Researcher: The target is a lipocalin-like domain-containing protein from Flavobacteriaceae: MKHIITISIIILTSCVGLKNVSNELAGKWECYHKELEDGTTKSTDLFSGEEFEYSCDGLIIELKSDFTGSESIGGITFEYKKNDSILNLGNRNYVIEKLTKTELVIRDYDSDGTNLSNFRQKFKKIE

The starting design is an antibody Fv, numbered sequentially along each chain: VH: EVQLLESGGGLVQPGGSLRLSCAASGFTFSESTLSWVRQAPGKGLEWVSAIWDEGGSKYYADSVKGRFTISRDNSKNTLYLQMNSLRAEDTAVYYCVKIEKLEDDPYFTYLDSWGRGTTVTVSS VL: QSVLTQPPSVSEAPGQRVTIACSGSSSNFFIYGASWYQQLPGKAPTLLIYYNRERESGVSDRFSGSKSGTSASLAISGLQSEDEADYYCAAAYGIFDINVFGGGTKVTVL

Here is the predicted structure of the unmutated complex.
């Protein structure tokens, strides 16, 4: 029957796809650009009037082939996974806007529309 | 209201093990995010580990990865820290902490409630 | 933590104002907000200020917080002897639901 055969084929394809996805993400990723989802790169503090540009703060994320990772600012170890266009880093979900051998672009995932600001972060692979 | 009471600290030799407990009351424990923060003698605060609600992610500082395990028992309203392969630099007061998330800005988190701490001394 | 820098100590006479700066390594480390914790001698830390300037319940209005893209600041006006404590800043940052701490500032009332 078509449905039984289709289910089996989908299961096998999913396993292979998951493996390939892990390998593409493995490496060290250096953040080089941060902006709001609409492309805005600057903000103004309402109380001080001070203007500032969004920054990556030197963030490096290492994603290992064993589905563990670490990040450079807090010195934190976490687990990660990818499901279609969603990248889960520990307890956080992101939308993958671009993934190549050398570039990763992620955007904050705002499933219920409650975030005050949604950021886009752009990474280049450095190892 | 919110109460966090740590126990299980003590004197151990390097390479030894301890299990810390944090008894909690005054809030819905199963829906909470909890953390361990430590403070070495005369030093500042250092984040150690966090565990989200039931089935949530666990995070570890690089300095304790592979040696410490955070866990929770929601039926007993208790947070645990299993500390293995202890080193002299793990000597500290360990605080149980409740992490809160701001409703209108969920990316902002803060350490709302702190226990009184339990002392771990690792000495030969 | 090495990411957030605070002065190790500040001192002032009673009744005066002290300001404690907390600086990140880049221009906007405090995008998601800052919090401040007071640790009285021999005691556990307690929450003082959250979301940059919001005072926790029961905290005197002599304590005020502010921030810019590069730093957060805690001010104590009308300094009193019971304000002698260590003060820690923390930053929430958006990759993960955790905070990093500053190194702490000891306030001494002269």
């Amino acid at each position: 029957m078509k449905h039984i055969i289709t289910i089996s084929i989908i299961i096998l394809t999913s396993c292979v796809g998951l493996k390939n996805v892990s390998n593409e993400l493995a490496g060290k990723w250096e953040c080089y650009h941060k902006e709001l989802e609409d492309g805005t790169t600057k903000s103004t503090d309402l109380f001080s009037g001070e203007e500032f540009e969004y920054s990556c703060d030197g963030l490096i994320i290492e994603l290992k082939s064993d589905f563990t990772g670490s990040e450079s600012i807090g010195g934190i170890t976490f687990e990660y996974k990818k499901n279609d266009s969603i990248l889960n880093l520990g307890n956080r979900n992101y939308v993958i806007e671009k993934l190549t051998k050398t570039e990763l672009v992620i955007r904050d995932y705002d499933s219920d529309g409650t975030n005050l600001s949604n950021f886009r972060q752009k990474f280049k692979k450095i190892e | 209201e919110v109460q966090l009471l740590e126990s299980g600290g003590g004197l151990v030799q390097p390479g030894g093990s301890l299990r810390l407990s944090c008894a909690a009351s005054g809030f819905t424990f199963s829906e909470s995010t909890l953390s361990w923060v430590r403070q070495a003698p005369g030093k500042g605060l250092e984040w150690v580990s966090a565990i989200w609600d039931e089935g949530g992610s666990k995070y570890y500082a690089d300095s304790v990865k592979g040696r410490f395990t955070i866990s929770r028992d929601n039926s007993k309203n208790t947070l645990y820290l299993q500390m293995n392969s202890l080193r002299a630099e793990d000597t500290a007061v360990y605080y149980c902490v409740k992490i809160e998330k701001l409703e209108d800005d969920p990316y902002f988190t803060y350490l709302d409630s702190w226990g009184r701490g339990t002392t771990v001394t690792v000495s030969s | 933590q090495s990411v957030l820098t605070q002065p190790p100590s500040v001192s002032e006479a009673p009744g005066q104002r002290v300001t404690i700066a907390c600086s990140g390594s880049s221009s906007n480390f405090f995008i998601y907000g800052a919090s401040w914790y007071q640790q009285l001698p021999g005691k556990a830390p307690t929450l003082l200020i959250y979301y940059n300037r919001e005072r926790e319940s029961g905290v005197s209005d002599r304590f005020s917080g502010s921030k810019s893209g590069t730093s957060a600041s805690l001010a104590i006006s009308g300094l009193q002897s019971e304000d002698e404590a260590d003060y820690y800043c923390a930053a929430a940052y958006g990759i993960f639901d955790i905070n990093v701490f500053g190194g702490g500032t000891k306030v001494t009332v002269l």

How does it sit?

Modeller: Every structure and binding effect here is predicted by a model, not measured. Light CDR3 covers a largely hydrophobic target patch including I73, I76, F78 and L89, while light CDR1 follows the target from E53 to D57. Heavy CDR2 and nearby framework meet target G75 to T77, G90 and N91, and heavy CDR3 reaches target R92, N115 and L116.

Researcher: What does light Y51W do?

Modeller: Predicted binding stays about the same. Either ring at this CDR2 position only grazes target L116, so the larger one apparently finds little extra to cover.

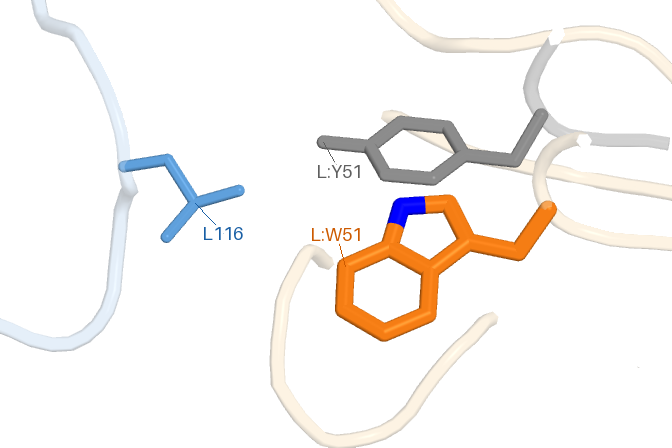
Light Y51W near target L116, with the old side chain gray, the new one orange and target residues blue. Here and below, any dashes link polar atoms that lie close in one sampled model; the description keeps to bonds found in a majority of the models.

Researcher: And heavy Y59K?

Modeller: A large predicted loss. This CDR2 tyrosine lies against target I76, G90 and N91 and hydrogen-bonds to the N91 backbone. The lysine cannot be placed reliably, but a flexible, charged chain is probably a poor substitute for that broad ring.

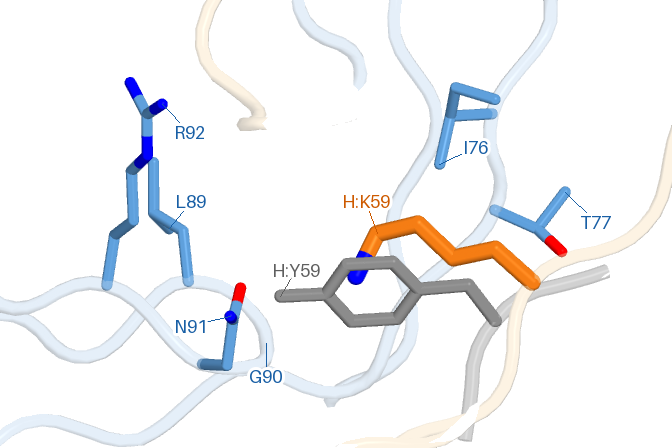
Heavy Y59K with target I76, G90 and N91.

Researcher: What about light S26A?

Modeller: The modelled interaction hardly moves. Alanine still touches target D57 but gives up serine's hydrogen bond to it, and light N28 loses its bond to the target S55 backbone. Both bonds seem dispensable here.

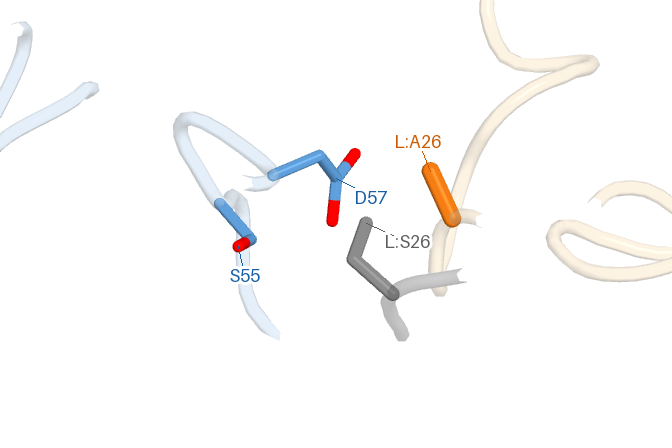
Light S26A beside target S55 and D57.

Researcher: In the same loop, light N28R?

Modeller: That design is far less likely to bind, by the model. Asparagine hydrogen-bonds to the backbone of target E53 and S55 and rests against Y54. Arginine's placement is uncertain; it may be too long for such a close approach.

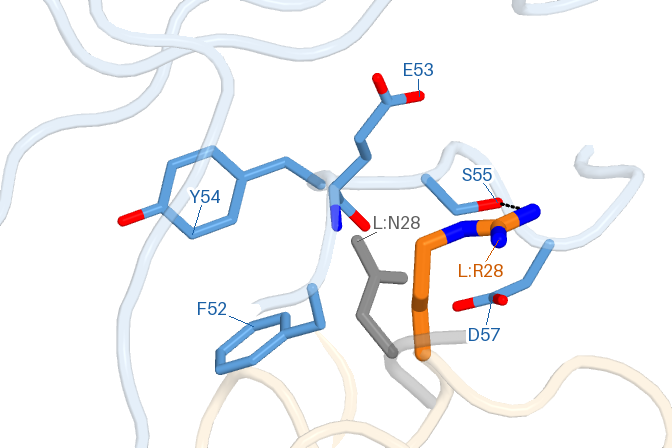
Light N28R with target E53, Y54 and S55.

Researcher: How do heavy Y59Q, light N28H and light I95H fare together?

Modeller: The modelled interaction gets weaker. Heavy Q59 still touches target I76 but lacks the bond to N91. Light H28 bonds to the backbone of target E53, but not S55. Light H95 gains a hydrogen bond to target Q121 while giving up packing against L59 and Y94. This round cannot separate their effects.

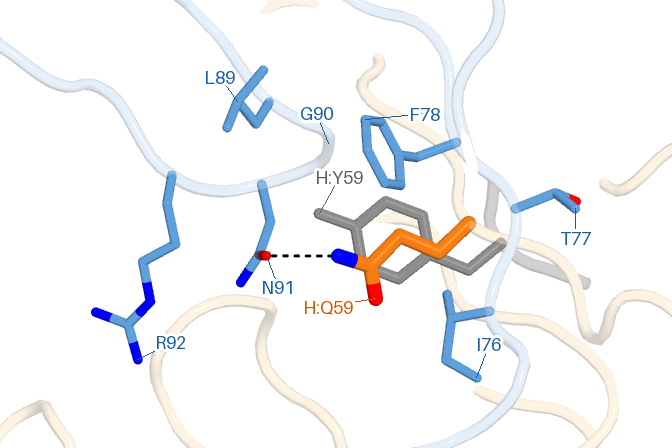
Heavy Y59Q with target I76, F78 and N91.

Researcher: What happens with light D97W?

Modeller: It brings a predicted loss. This CDR3 aspartate forms a salt bridge with target R92, and the tryptophan has no dependable position. Lost charge or added bulk could be responsible. The starting design remains the current lead.

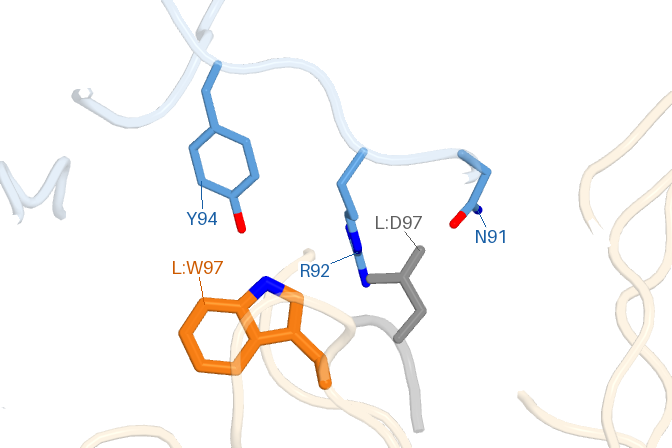
Light D97W near target N91, R92 and Y94.

Researcher: And heavy Y107R, in CDR3?

Modeller: A predicted gain, and it becomes the current lead. Arginine keeps tyrosine's contacts with target R92 and N115, including the N115 hydrogen bond, and adds a salt bridge to target D108. That pairing plausibly outweighs the nearby positive charge of R92.

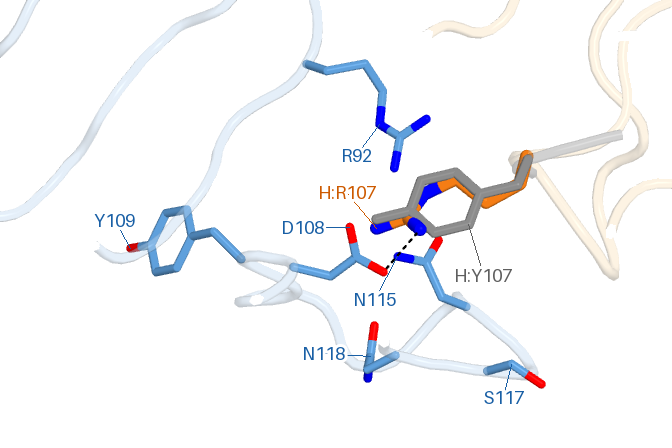
Heavy Y107R with target R92, D108 and N115.

Researcher: On that background, what does light N28G do?

Modeller: Binding becomes less likely, by the model. In the current lead this asparagine only brushes target D57, and glycine makes no stable contact, so the local contacts explain little. Glycine may loosen the loop; heavy R107 also loses its packing against target N115.

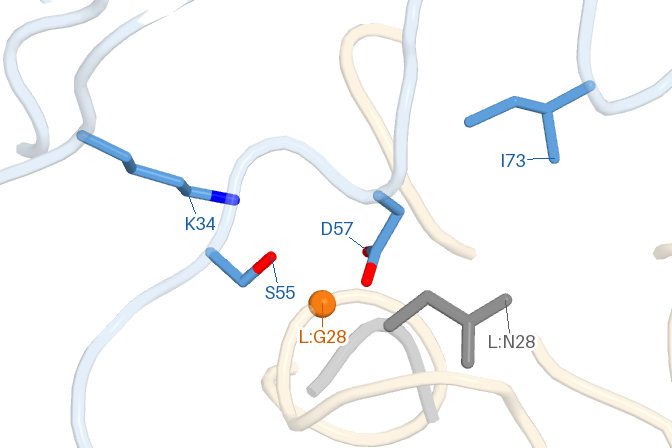
Light N28G near target S55 and D57.

Researcher: What about light Y93L?

Modeller: The modelled interaction gets stronger, so this change joins heavy R107 in the current lead. Both side chains lie against target I73, whose aliphatic surface may suit the smaller leucine. Elsewhere, light N52 gains contact with target F47 and light F96 with target R92, while light V3 and I95 lose some packing, leaving the cause uncertain.

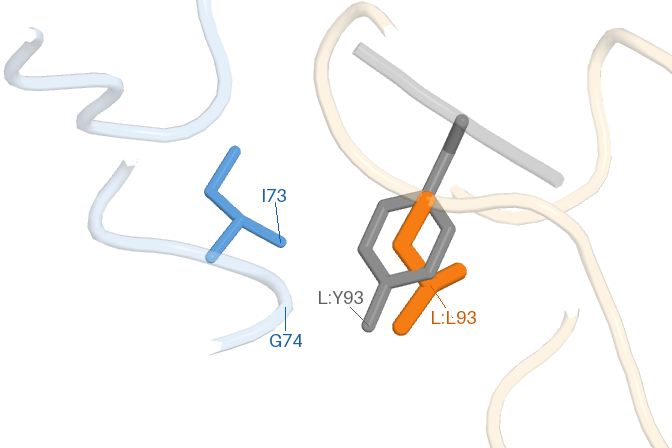
Light Y93L beside target I73 and G74.

Researcher: How does heavy W52Y compare?

Modeller: It is about level in the prediction. Either aromatic ring at this CDR2 site covers target N91. The salt bridge between light D97 and target R92 disappears, suggesting that it is not essential.

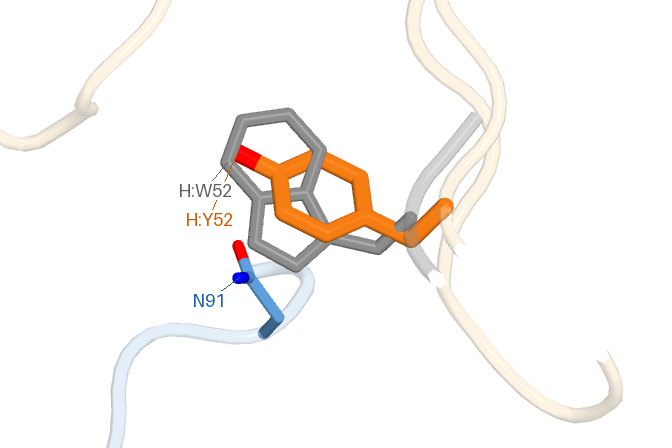
Heavy W52Y beside target N91.

Researcher: And light N52Y?

Modeller: There is no clear predicted gain or loss. Tyrosine meets target F47 from CDR2, as asparagine does, and pairing two rings brings no evident advantage. The current lead stands.

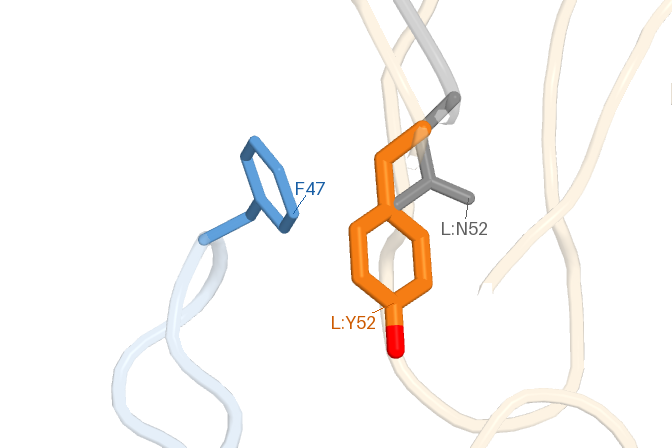
Light N52Y beside target F47.

Researcher: What comes of combining heavy R107Q, light S26R and light I31L?

Modeller: The modelled interaction gets much weaker. Heavy Q107 replaces the salt bridge to target D108 with a hydrogen bond. Light R26 loses the bond to target D57 and scarcely reaches it, while light L31 keeps target Y54 and F119 but not F52. Losing the charge pair is a plausible contributor, though no change is isolated.

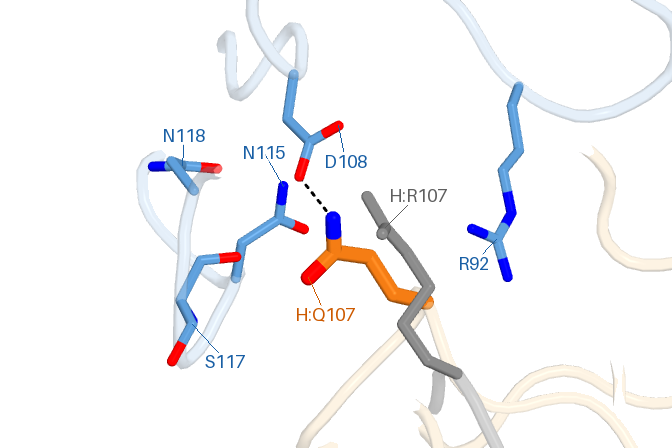
Heavy R107Q with target D108, N115 and S117.

Researcher: What about light I98L, in CDR3?

Modeller: By the model, the design is much less likely to bind. Both isomers touch target I76, though light N52 loses contact with target F47 and light F96 with target R92. Those differences hardly explain so large a drop. Isoleucine's branching near the backbone may help shape the loop.

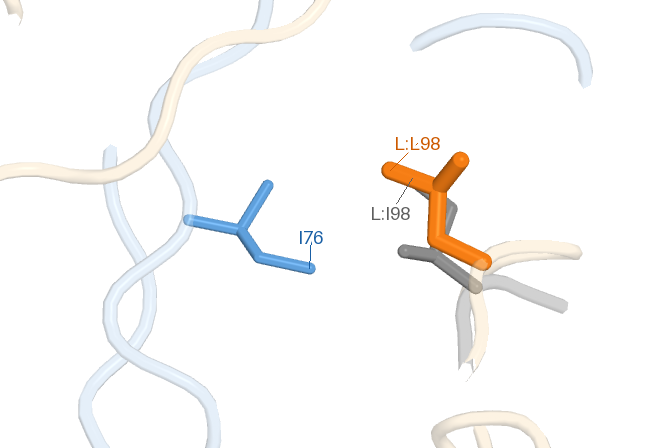
Light I98L beside target I76.

Researcher: And heavy F108L with light G94P and light F96L?

Modeller: Together they give a predicted gain, and all three enter the current lead. Light P94 settles against target I73, which glycine only skimmed, and may stiffen CDR3. Light L96 keeps phenylalanine's contacts with target E71, I76, F78 and L89 but leaves R92. Heavy L108 just reaches target L116, where phenylalanine had no consistent contact. The credit belongs to the combination.

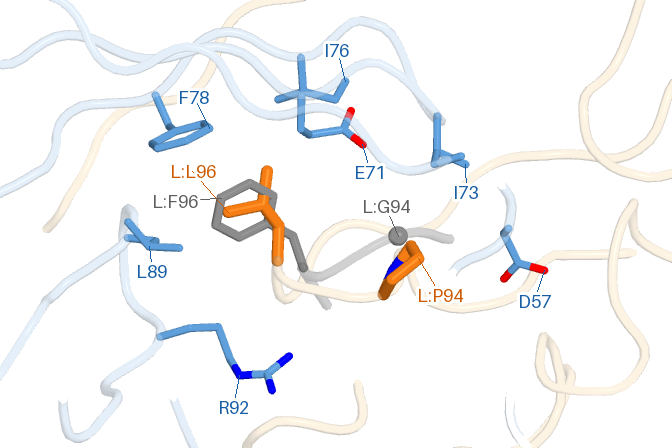
Light F96L and G94P with target E71, I73, I76, F78 and L89.

Researcher: What does light I31E do?

Modeller: The modelled interaction is essentially unchanged. Glutamate keeps the contacts with target Y54 and F119 and adds a salt bridge to target K34. The cost of drawing a charge out of water beside those rings may cancel the benefit.

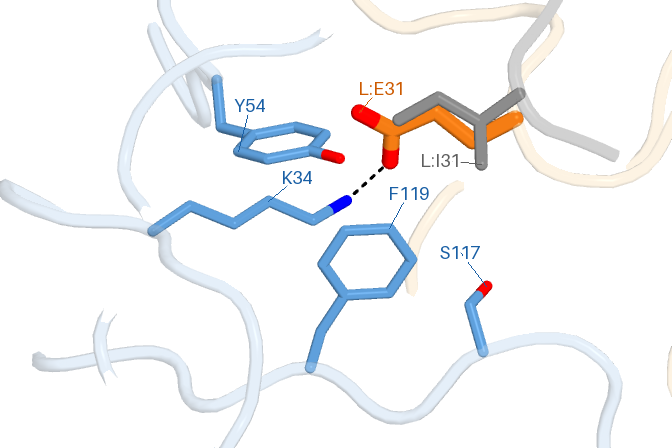
Light I31E with target K34, Y54 and F119.

Researcher: And heavy P106K?

Modeller: It is about as likely to bind, by the model. Neither residue at this CDR3 position holds a contact with the target, which probably explains the indifference.

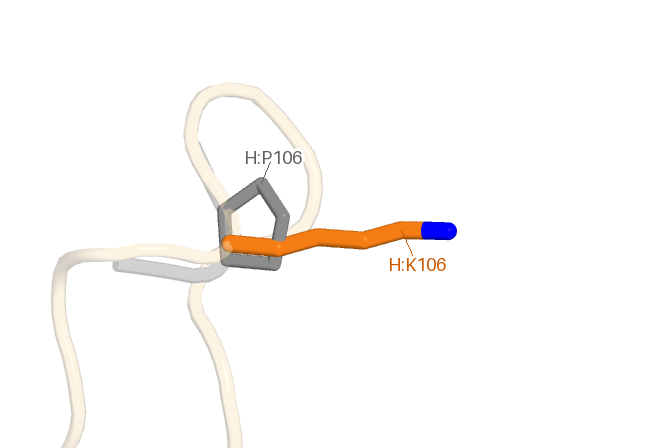
Heavy P106K, with no target residue close enough to draw.

Researcher: Which design comes out best overall?

Modeller: The one carrying heavy Y107R and F108L with light Y93L, G94P and F96L: VH: EVQLLESGGGLVQPGGSLRLSCAASGFTFSESTLSWVRQAPGKGLEWVSAIWDEGGSKYYADSVKGRFTISRDNSKNTLYLQMNSLRAEDTAVYYCVKIEKLEDDPRLTYLDSWGRGTTVTVSS VL: QSVLTQPPSVSEAPGQRVTIACSGSSSNFFIYGASWYQQLPGKAPTLLIYYNRERESGVSDRFSGSKSGTSASLAISGLQSEDEADYYCAAALPILDINVFGGGTKVTVL

By the model, it is far more likely to bind than the starting design, and its interface is predicted with confidence.

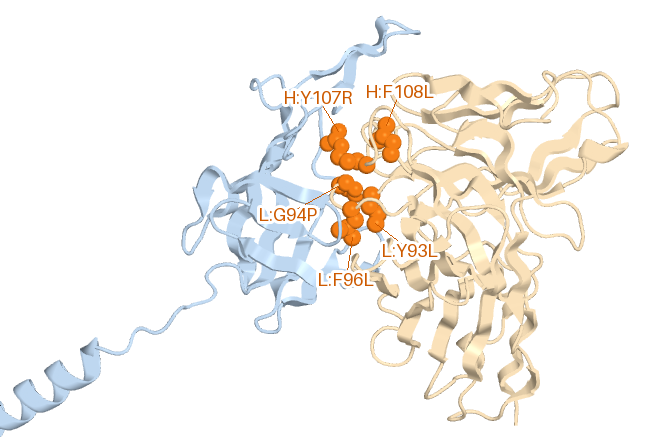
The final complex, with the target pale blue, the binder pale orange and side chains that differ from the start as orange spheres.

Researcher: So what does this target want from a binder?

Modeller: The predictions favor compact hydrophobic side chains in light CDR3 over target I73, I76, F78 and L89: leucine at light 93, isoleucine rather than leucine at light 98, and light P94 and L96, supported only as a set with heavy L108. Around that patch, they favor arginine at heavy 107 to pair with target D108, tyrosine at heavy 59 to span target I76 and N91, and asparagine at light 28 along the target backbone at E53 and S55.

They argue against lysine at heavy 59, arginine or glycine at light 28, and tryptophan in place of light D97. Larger rings at light 51 and 52, or new charges at light 31 and heavy 106, bring no predicted benefit.